# Side-chain swaps in a nanobody against an ArsR family regulator

The target is an ArsR family transcriptional regulator from Thermodesulfobacteriota, possibly one domain of it: METLAFFFKALADPTRLRILRCLTHGELCVCDIMAALDMPQSTVSRHLATLRHAGLVAGRRGGKWMYYRLAEQDSHLAGSVAEMLTGPGSPLHDFPEARGDESRLRHHFETKDAAKCD

The starting binder is a 123-residue nanobody: QVQLVESGGGLVQAGGSLRLSCAASGSTGGDDSMGWYRQAPGKERELVAAIDSEGFTDYADSVKGRFTISRDNAKNTVYLQMNSLKPEDTAVYYCNFNRLISVGGRAQGDNYWGKGTPVTVSS

Modelled complex:
């Protein structure tokens, strides 16, 4: 019960839900997430650490940059919740914050070389 | 691949109106956004208006209330109605189609641009 409670506590934050919604597009580096949310690196990194510790995201180093993706879940219950929130037809897309985040992410990619965090 | 064909630009007097069209063809669809950017000589390209596949719009502050973007999903065509035109609206207007895609599991932008249509607003 403790691990599952921590999983739900990690979901109970507007910023972390916005990060998860952005990751439905695929793997993003920390600067992509910063641009989408219009938030400083320290804030985004703190929320990503919480999500990673809860098993909701997985990180990897790609050269000198950290990249994040939605994690696969080991339990059927956690997997069902994650699929509902981040799978096809995710309800997170219906929230007003999603429109701003999407627009900023699209504009960020218009001005950025593919896959660069610089 | 997506091809964009723009029309409707030209010369107009201040206070006049123009309507721009942009038709998208090819591998369109999905969660996309279409819109218009403009670039005046010596300035950076700036967003004018955008509309997504669900009809949500975004406008630059400088054009709010004067410009209206609309979209015909059946024709994959976006329209920009420009009213109360000012000399500072003079620029080349570029149609944009964009979507977010995943390549090898990594999220990326997939952007296409029209060739641009000149708009000149004389005083």
């Amino acid at each position: 019960m403790e691990t599952l409670a921590f999983f739900f506590k990690a979901l109970a934050d507007p910023t972390r839900l916005r990060i998860l919604r952005c990751l439905t597009h695929g793997e993003l580096c920390v600067c992509d997430i910063m641009a989408a949310l219009d938030m400083p690196q320290s804030t985004v990194s703190r929320h990503l650490a919480t999500l990673r510790h809860a098993g909701l995201v997985a990180g990897r180093r790609g050269g000198k940059w950290m990249y994040y993706r939605l994690a696969e879940q080991d339990s059927h219950l956690a997997g069902s919740v994650a699929e509902m929130l981040t799978g096809p037809g995710s309800p997170l897309h219906d929230f007003p914050e999603a429109r701003g985040d999407e627009s900023r992410l699209r504009h960020h990619f218009e001005t950025k070389d593919a896959a660069k965090c610089d | 691949q997506v091809q964009l064909v723009e029309s409707g630009g030209g010369l107009v007097q201040a206070g006049g109106s123009l309507r721009l069209s942009c038709a998208a063809s090819g591998s369109t669809g999905g969660d996309d956004s279409m819109g218009w950017y403009r670039q005046a000589p010596g300035k950076e390209r700036e967003l004018v208006a955008a509309i997504d596949s669900e009809g949500f719009t975004d406008y630059a502050d400088s054009v709010k209330g004067r410009f209206t973007i609309s979209r015909d999903n059946a024709k994959n065509t976006v329209y920009l109605q420009m009213n109360s035109l000012k000399p500072e609206d003079t620029a080349v207007y570029y149609c944009n189609f964009n979507r977010l895609i995943s390549v090898g599991g990594r999220a990326q932008g997939d952007n296409y641009w029209g060739k641009g249509t000149p708009v000149t607003v004389s005083s």

The site combines a helical stretch of the target, from Arg99 to Thr111, with a patch around His25 to Leu28 and nearby Tyr67. At the outset, the binder's CDR2 loop meets target Arg99, CDR1 meets target Arg106, and framework residue Tyr37 hydrogen-bonds to target His107 and Glu110. CDR3 reaches across target Phe109 and pairs its backbone with that of target Glu27.

All structures and binding changes here are computed predictions rather than measurements. Residues are numbered sequentially along each chain, not by an antibody scheme. Each trial modifies the incumbent, the best design so far, and is compared with it.

## Trial 1: position 96

Leucine goes in place of the binder's Asn96, a CDR3 residue that only grazes target Glu110. The swap pushes predicted binding upward, and the variant becomes the incumbent.

Leu96 rests against Glu110. Binder Tyr37 now leans on target His107 and Glu110, and binder Asp58 hydrogen-bonds to target Ser103, although some contacts with target Arg106 lapse. Glutamate has a nonpolar stem beneath its charged tip, which leucine probably covers better than asparagine does.

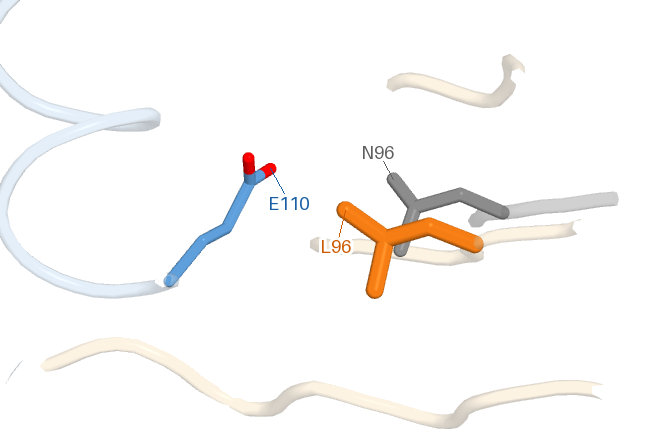
Leucine in place of Asn96 beside target Glu110, with the old side chain gray, the new one orange and the target blue. Only one of the repeated predictions is pictured each time, with dashes for its possible hydrogen bonds; some don't hold up in repeat predictions, and the text doesn't count them.

## Trial 2: positions 98 and 100

CDR3 takes threonine in place of Asn98 and isoleucine in place of Leu100. Asn98 hydrogen-bonds to target Arg106 and touches Glu110, while Leu100 lies against target His25, Arg106 and Phe109. The predicted outlook for binding is positive, and both swaps are carried forward.

Thr98 nestles against target Arg106 and Glu110 without the old hydrogen bonds, and Ile100 meets target His25, Leu105 and Phe109. Binder Asp31 loses a salt bridge to target Arg106. A closer fit may outweigh the lost polar bonds, but this trial cannot divide the credit between the swaps.

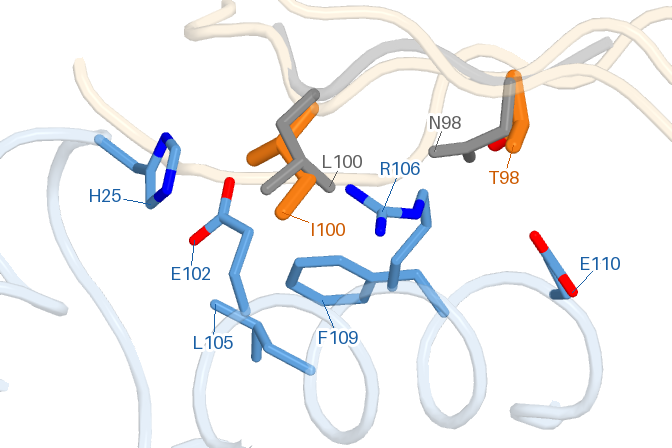
Threonine in place of Asn98 and isoleucine in place of Leu100, with target His25, Leu105, Arg106, Phe109 and Glu110.

## Trial 3: position 109

Tryptophan goes in place of CDR3's Gly109, which just brushes the target's Phe109. The variant's modelled engagement with the target fades sharply, and the incumbent stays.

No reliable bound arrangement emerges, so there are no new contacts to interpret. The large ring may not fit, or the loop may need a backbone shape that glycine adopts more easily.

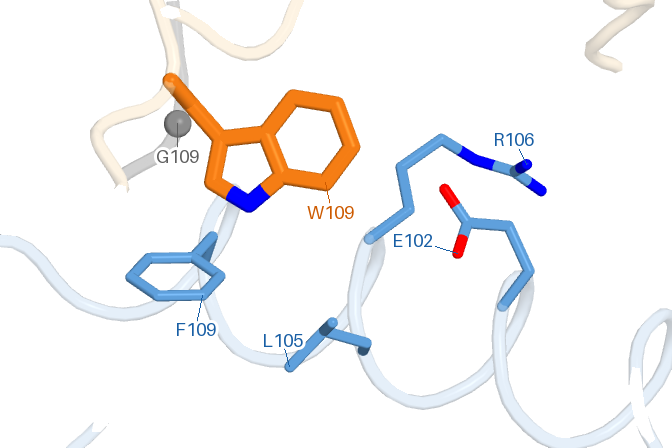
Tryptophan in place of Gly109, with target Glu102, Leu105, Arg106 and Phe109.

## Trial 4: position 106

Asparagine goes in place of the binder's Arg106, a CDR3 residue that lies against target Tyr67 and near the like charge of target Lys112. In a word, predicted binding is worse, and the swap is dropped.

Asn106 only skims target Glu27 and Arg60, and the Tyr67 contact is gone. Reaching that ring with a long side chain seems to be worth more than escaping a nearby positive charge.

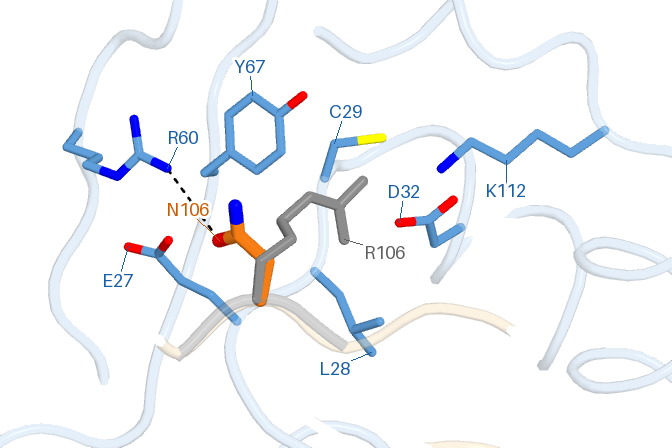
Asparagine in place of binder Arg106, with target residues including Glu27, Arg60, Tyr67 and Lys112.

## Trial 5: positions 31 and 96

The binder takes isoleucine in place of Asp31 and glycine in place of Leu96. Asp31, in CDR1, has no lasting contact with the target, while Leu96 covers target Glu110. With both swaps, the binder is predicted to hold on far more loosely, and neither is kept.

Neither new residue engages the target. Binder Ile100 gains contact with target Arg106, but binder Tyr37 loses its hydrogen bond to target His107, and binder Asn111 parts from target Glu110. Uncovering Glu110 is a plausible cause, consistent with trial 1, though Ile31 may contribute.

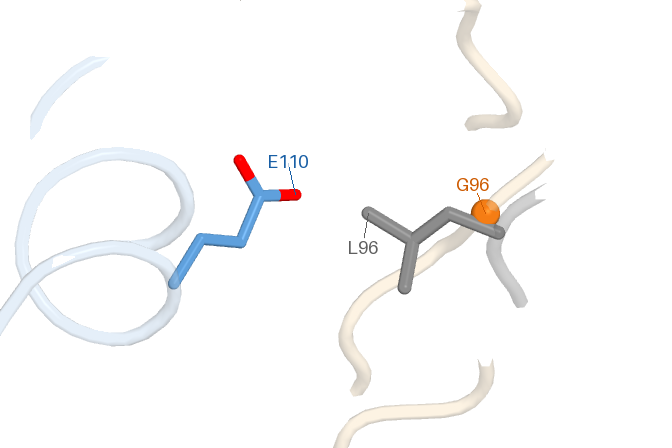
Glycine in place of Leu96, beside target Glu110.

## Trial 6: position 58

Glutamate goes in place of CDR2's Asp58, which in the incumbent makes only slight contact with target Ser103. Following this swap, the target is expected to be bound better, and the variant takes over as incumbent.

Glu58 hydrogen-bonds to target Ser103 and His107 and lies along the histidine. Binder Leu47 also settles against His107, while binder Tyr37 gives up its hydrogen bond there. The charge is unchanged, so the gain probably comes from the extra methylene, which brings the carboxylate within reach of its partners.

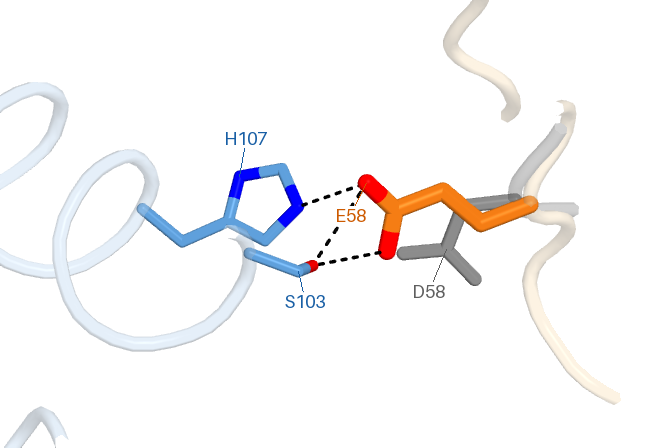
Glutamate in place of Asp58, with target Ser103 and His107.

## Trial 7: position 106

Lysine goes in place of the binder's Arg106. In the incumbent, this arginine touches target Tyr67, forms a salt bridge with target Asp118 and sits near positively charged target Arg60 and Lys112. The swap moves predicted binding essentially nowhere, and arginine stays.

Lys106 keeps the Tyr67 contact but has neither the salt bridge nor the close like charges. Those changes may cancel or simply matter little. Together with trial 4, this suggests that the position needs a long side chain, perhaps a positive one, that reaches Tyr67.

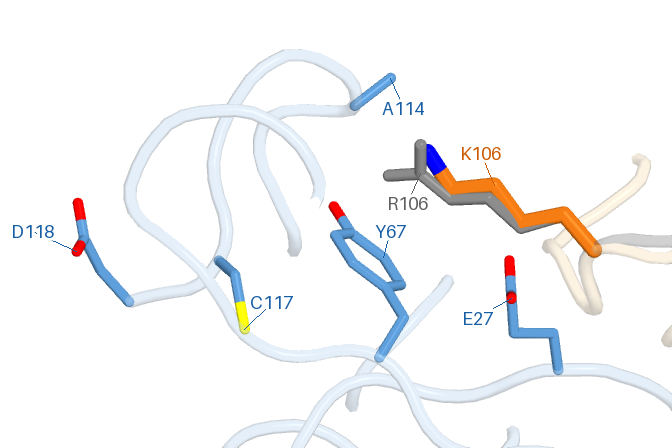
Lysine in place of binder Arg106, with target residues including Glu27, Tyr67 and Asp118.

## Trial 8: position 58

Tyrosine goes in place of the binder's Glu58, the hydrogen-bond partner of target Ser103 and His107. The computed outlook for binding is negative, so the incumbent stands.

Tyr58 finds no stable contact, and the return of binder Tyr37's hydrogen bond to His107 does not compensate. Tyrosine can form hydrogen bonds, but its rigid ring probably cannot place the hydroxyl where glutamate places its carboxylate.

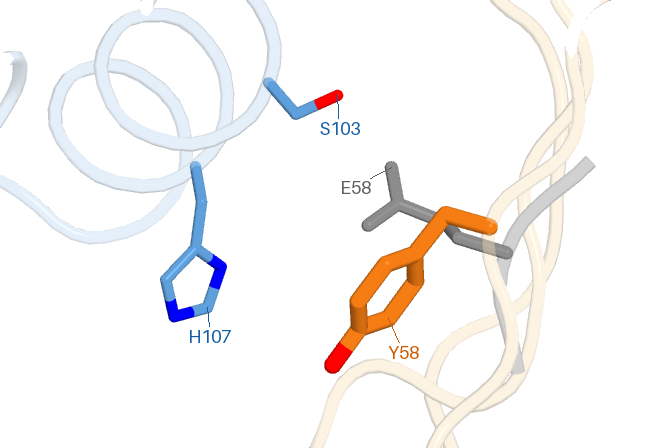
Tyrosine in place of Glu58, with target Ser103 and His107.

## Trial 9: positions 33 and 100

The binder takes glycine in place of Ser33 and leucine in place of Ile100. Ser33, in CDR1, sits against target Arg106, and Ile100 touches target His25, Leu105, Arg106 and Phe109. Predicted engagement weakens greatly, and both swaps are discarded.

Leu100 keeps the same partners, but Gly33 hardly reaches target Arg106, and binder Asp31 comes near the like charge of target Glu102. Lost support for that arginine may matter, though this pair alone cannot show which swap is responsible.

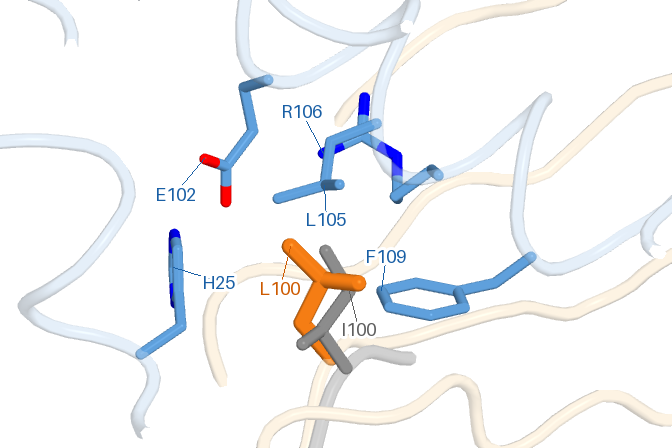
Leucine in place of Ile100, with target His25, Glu102, Leu105, Arg106 and Phe109.

## Trial 10: positions 54 and 107

The binder takes aspartate in place of Glu54 and valine in place of Ala107. Glu54, in CDR2, forms a salt bridge with target Arg99. Ala107, in CDR3, tucks against target His25, Gly26 and Leu28 and shares backbone hydrogen bonding with Glu27. The prediction comes down to one word, worse, and the incumbent remains.

Asp54 loses the salt bridge, presumably because it is too short. Val107 keeps alanine's contacts and adds target Phe109, which binder Ile100 now no longer touches. Either the lost bridge or crowding in CDR3 could explain the decline.

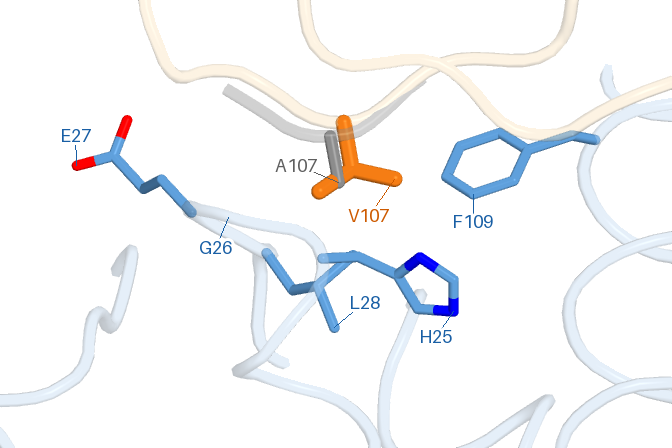
Valine in place of Ala107, with target His25, Gly26, Glu27, Leu28 and Phe109.

## Trial 11: positions 56 and 109

The binder takes glutamine in place of Phe56 and phenylalanine in place of Gly109. Phe56, in CDR2, lies against target Arg99, while Gly109 lightly touches target Phe109. This binder is predicted to grip far more loosely and is set aside.

The modelled complex is too uncertain for its contacts to be read. The result echoes trial 3, which also puts a large ring at binder position 109, but losing Phe56 could add to the damage.

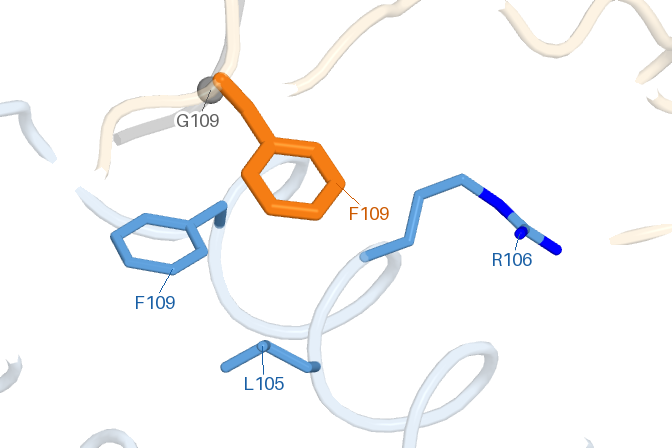
Phenylalanine in place of Gly109, with target Leu105, Arg106 and Phe109.

## Trial 12: position 100

Leucine goes in place of the binder's Ile100, this time alone. The isoleucine contacts target His25, Leu105, Arg106 and Phe109. The target is expected to be bound less well than by the incumbent, so isoleucine stays.

Leu100 keeps the other partners but loses target Arg106. Since it retains that contact in trial 9, the preference more likely reflects overall shape, with isoleucine branching nearer the backbone. The larger drop in trial 9 also suggests that Gly33 carries its own cost.

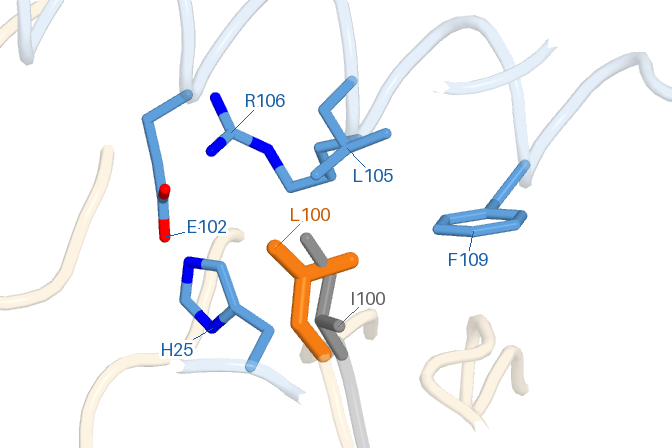
Leucine in place of Ile100 as a single swap, with target His25, Leu105, Arg106 and Phe109.

## Trial 13: position 56

Glycine goes in place of the binder's Phe56, whose ring rests against target Arg99. The swap pushes predicted binding downward and is not kept.

Gly56 makes no sustained contact, although binder Tyr37 regains its hydrogen bond to target His107. An aromatic face suits arginine's flat, charged end, and losing that pairing probably accounts for the decline.

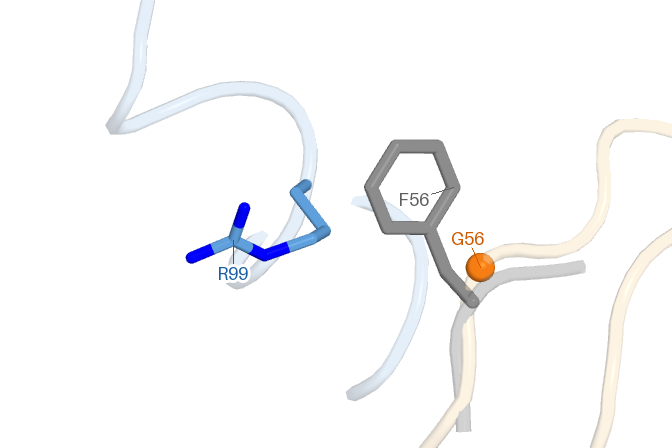
Glycine in place of Phe56, beside target Arg99.

## Trial 14: position 33

Leucine goes in place of the binder's Ser33, a neighbor of target Arg106. The predicted outlook for binding is strongly negative, and the incumbent is unchanged.

Leu33 still touches that arginine, but binder Thr98 loses target Arg106 and Glu110, and binder Leu47 loses target His107. The bulkier side chain may wedge the surfaces apart. With trial 9, this points to a space suited to a small side chain.

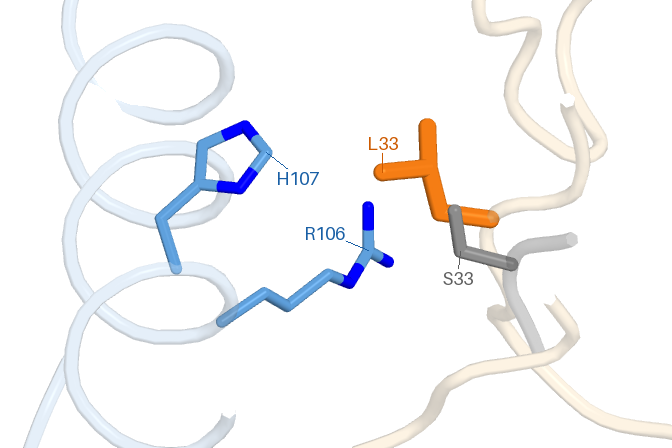
Leucine in place of Ser33, with target Arg106 and His107.

## Trial 15: position 107

Leucine goes in place of the binder's Ala107, which fits against target His25, Gly26 and Leu28 while pairing with the backbone of Glu27. Modelled engagement fades markedly, and the swap is dropped.

Leu107 keeps those contacts and reaches target Phe109, but binder Ile100 loses target His25. As with valine in trial 10, a larger residue gains a contact while Ile100 loses one, suggesting that the two positions compete for space.

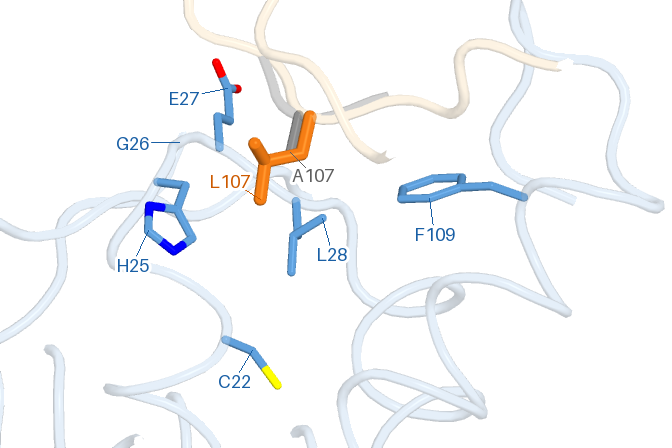
Leucine in place of Ala107, with target residues including His25, Gly26, Glu27, Leu28 and Phe109.

## The resulting design

The best design overall comes from trial 6 and carries Glu58, Leu96, Thr98 and Ile100. It is predicted to bind far better than the starting nanobody, with a confidently modelled interface.

Its sequence is: QVQLVESGGGLVQAGGSLRLSCAASGSTGGDDSMGWYRQAPGKERELVAAIDSEGFTEYADSVKGRFTISRDNAKNTVYLQMNSLKPEDTAVYYCLFTRIISVGGRAQGDNYWGKGTPVTVSS

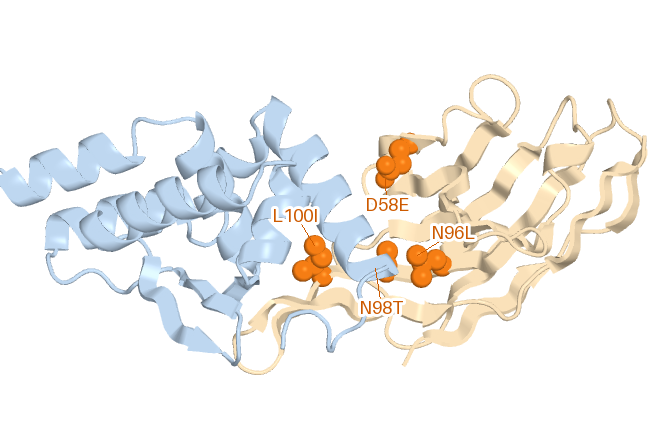
The whole final complex, with the target pale blue, the binder pale orange and the side chains that differ from the start as orange spheres.

## What this target wants from a binder

Along the target's helix, the predictions favor an aromatic ring at binder position 56 against target Arg99, flanked by salt bridges from binder Asp52 and Glu54. They favor glutamate at binder position 58, long and flexible enough to reach target Ser103 and His107. Leucine at binder position 96 covers target Glu110, assisted by binder Tyr37 and Thr98, though threonine's own contribution is never isolated.

Further along CDR3, the predictions favor isoleucine at position 100 against target His25, Leu105, Arg106 and Phe109. Binder Gly105 and Ala107 pair with the backbone of target Glu27, and binder position 106 accepts arginine or lysine against target Tyr67.

The predictions disfavor bulk in place of binder Ser33, Ala107 and Gly109, as well as trimming the side chains at binder positions 56 and 106, and probably 33, 54 and 96. They reward side chains that reach their partners without displacing their neighbors.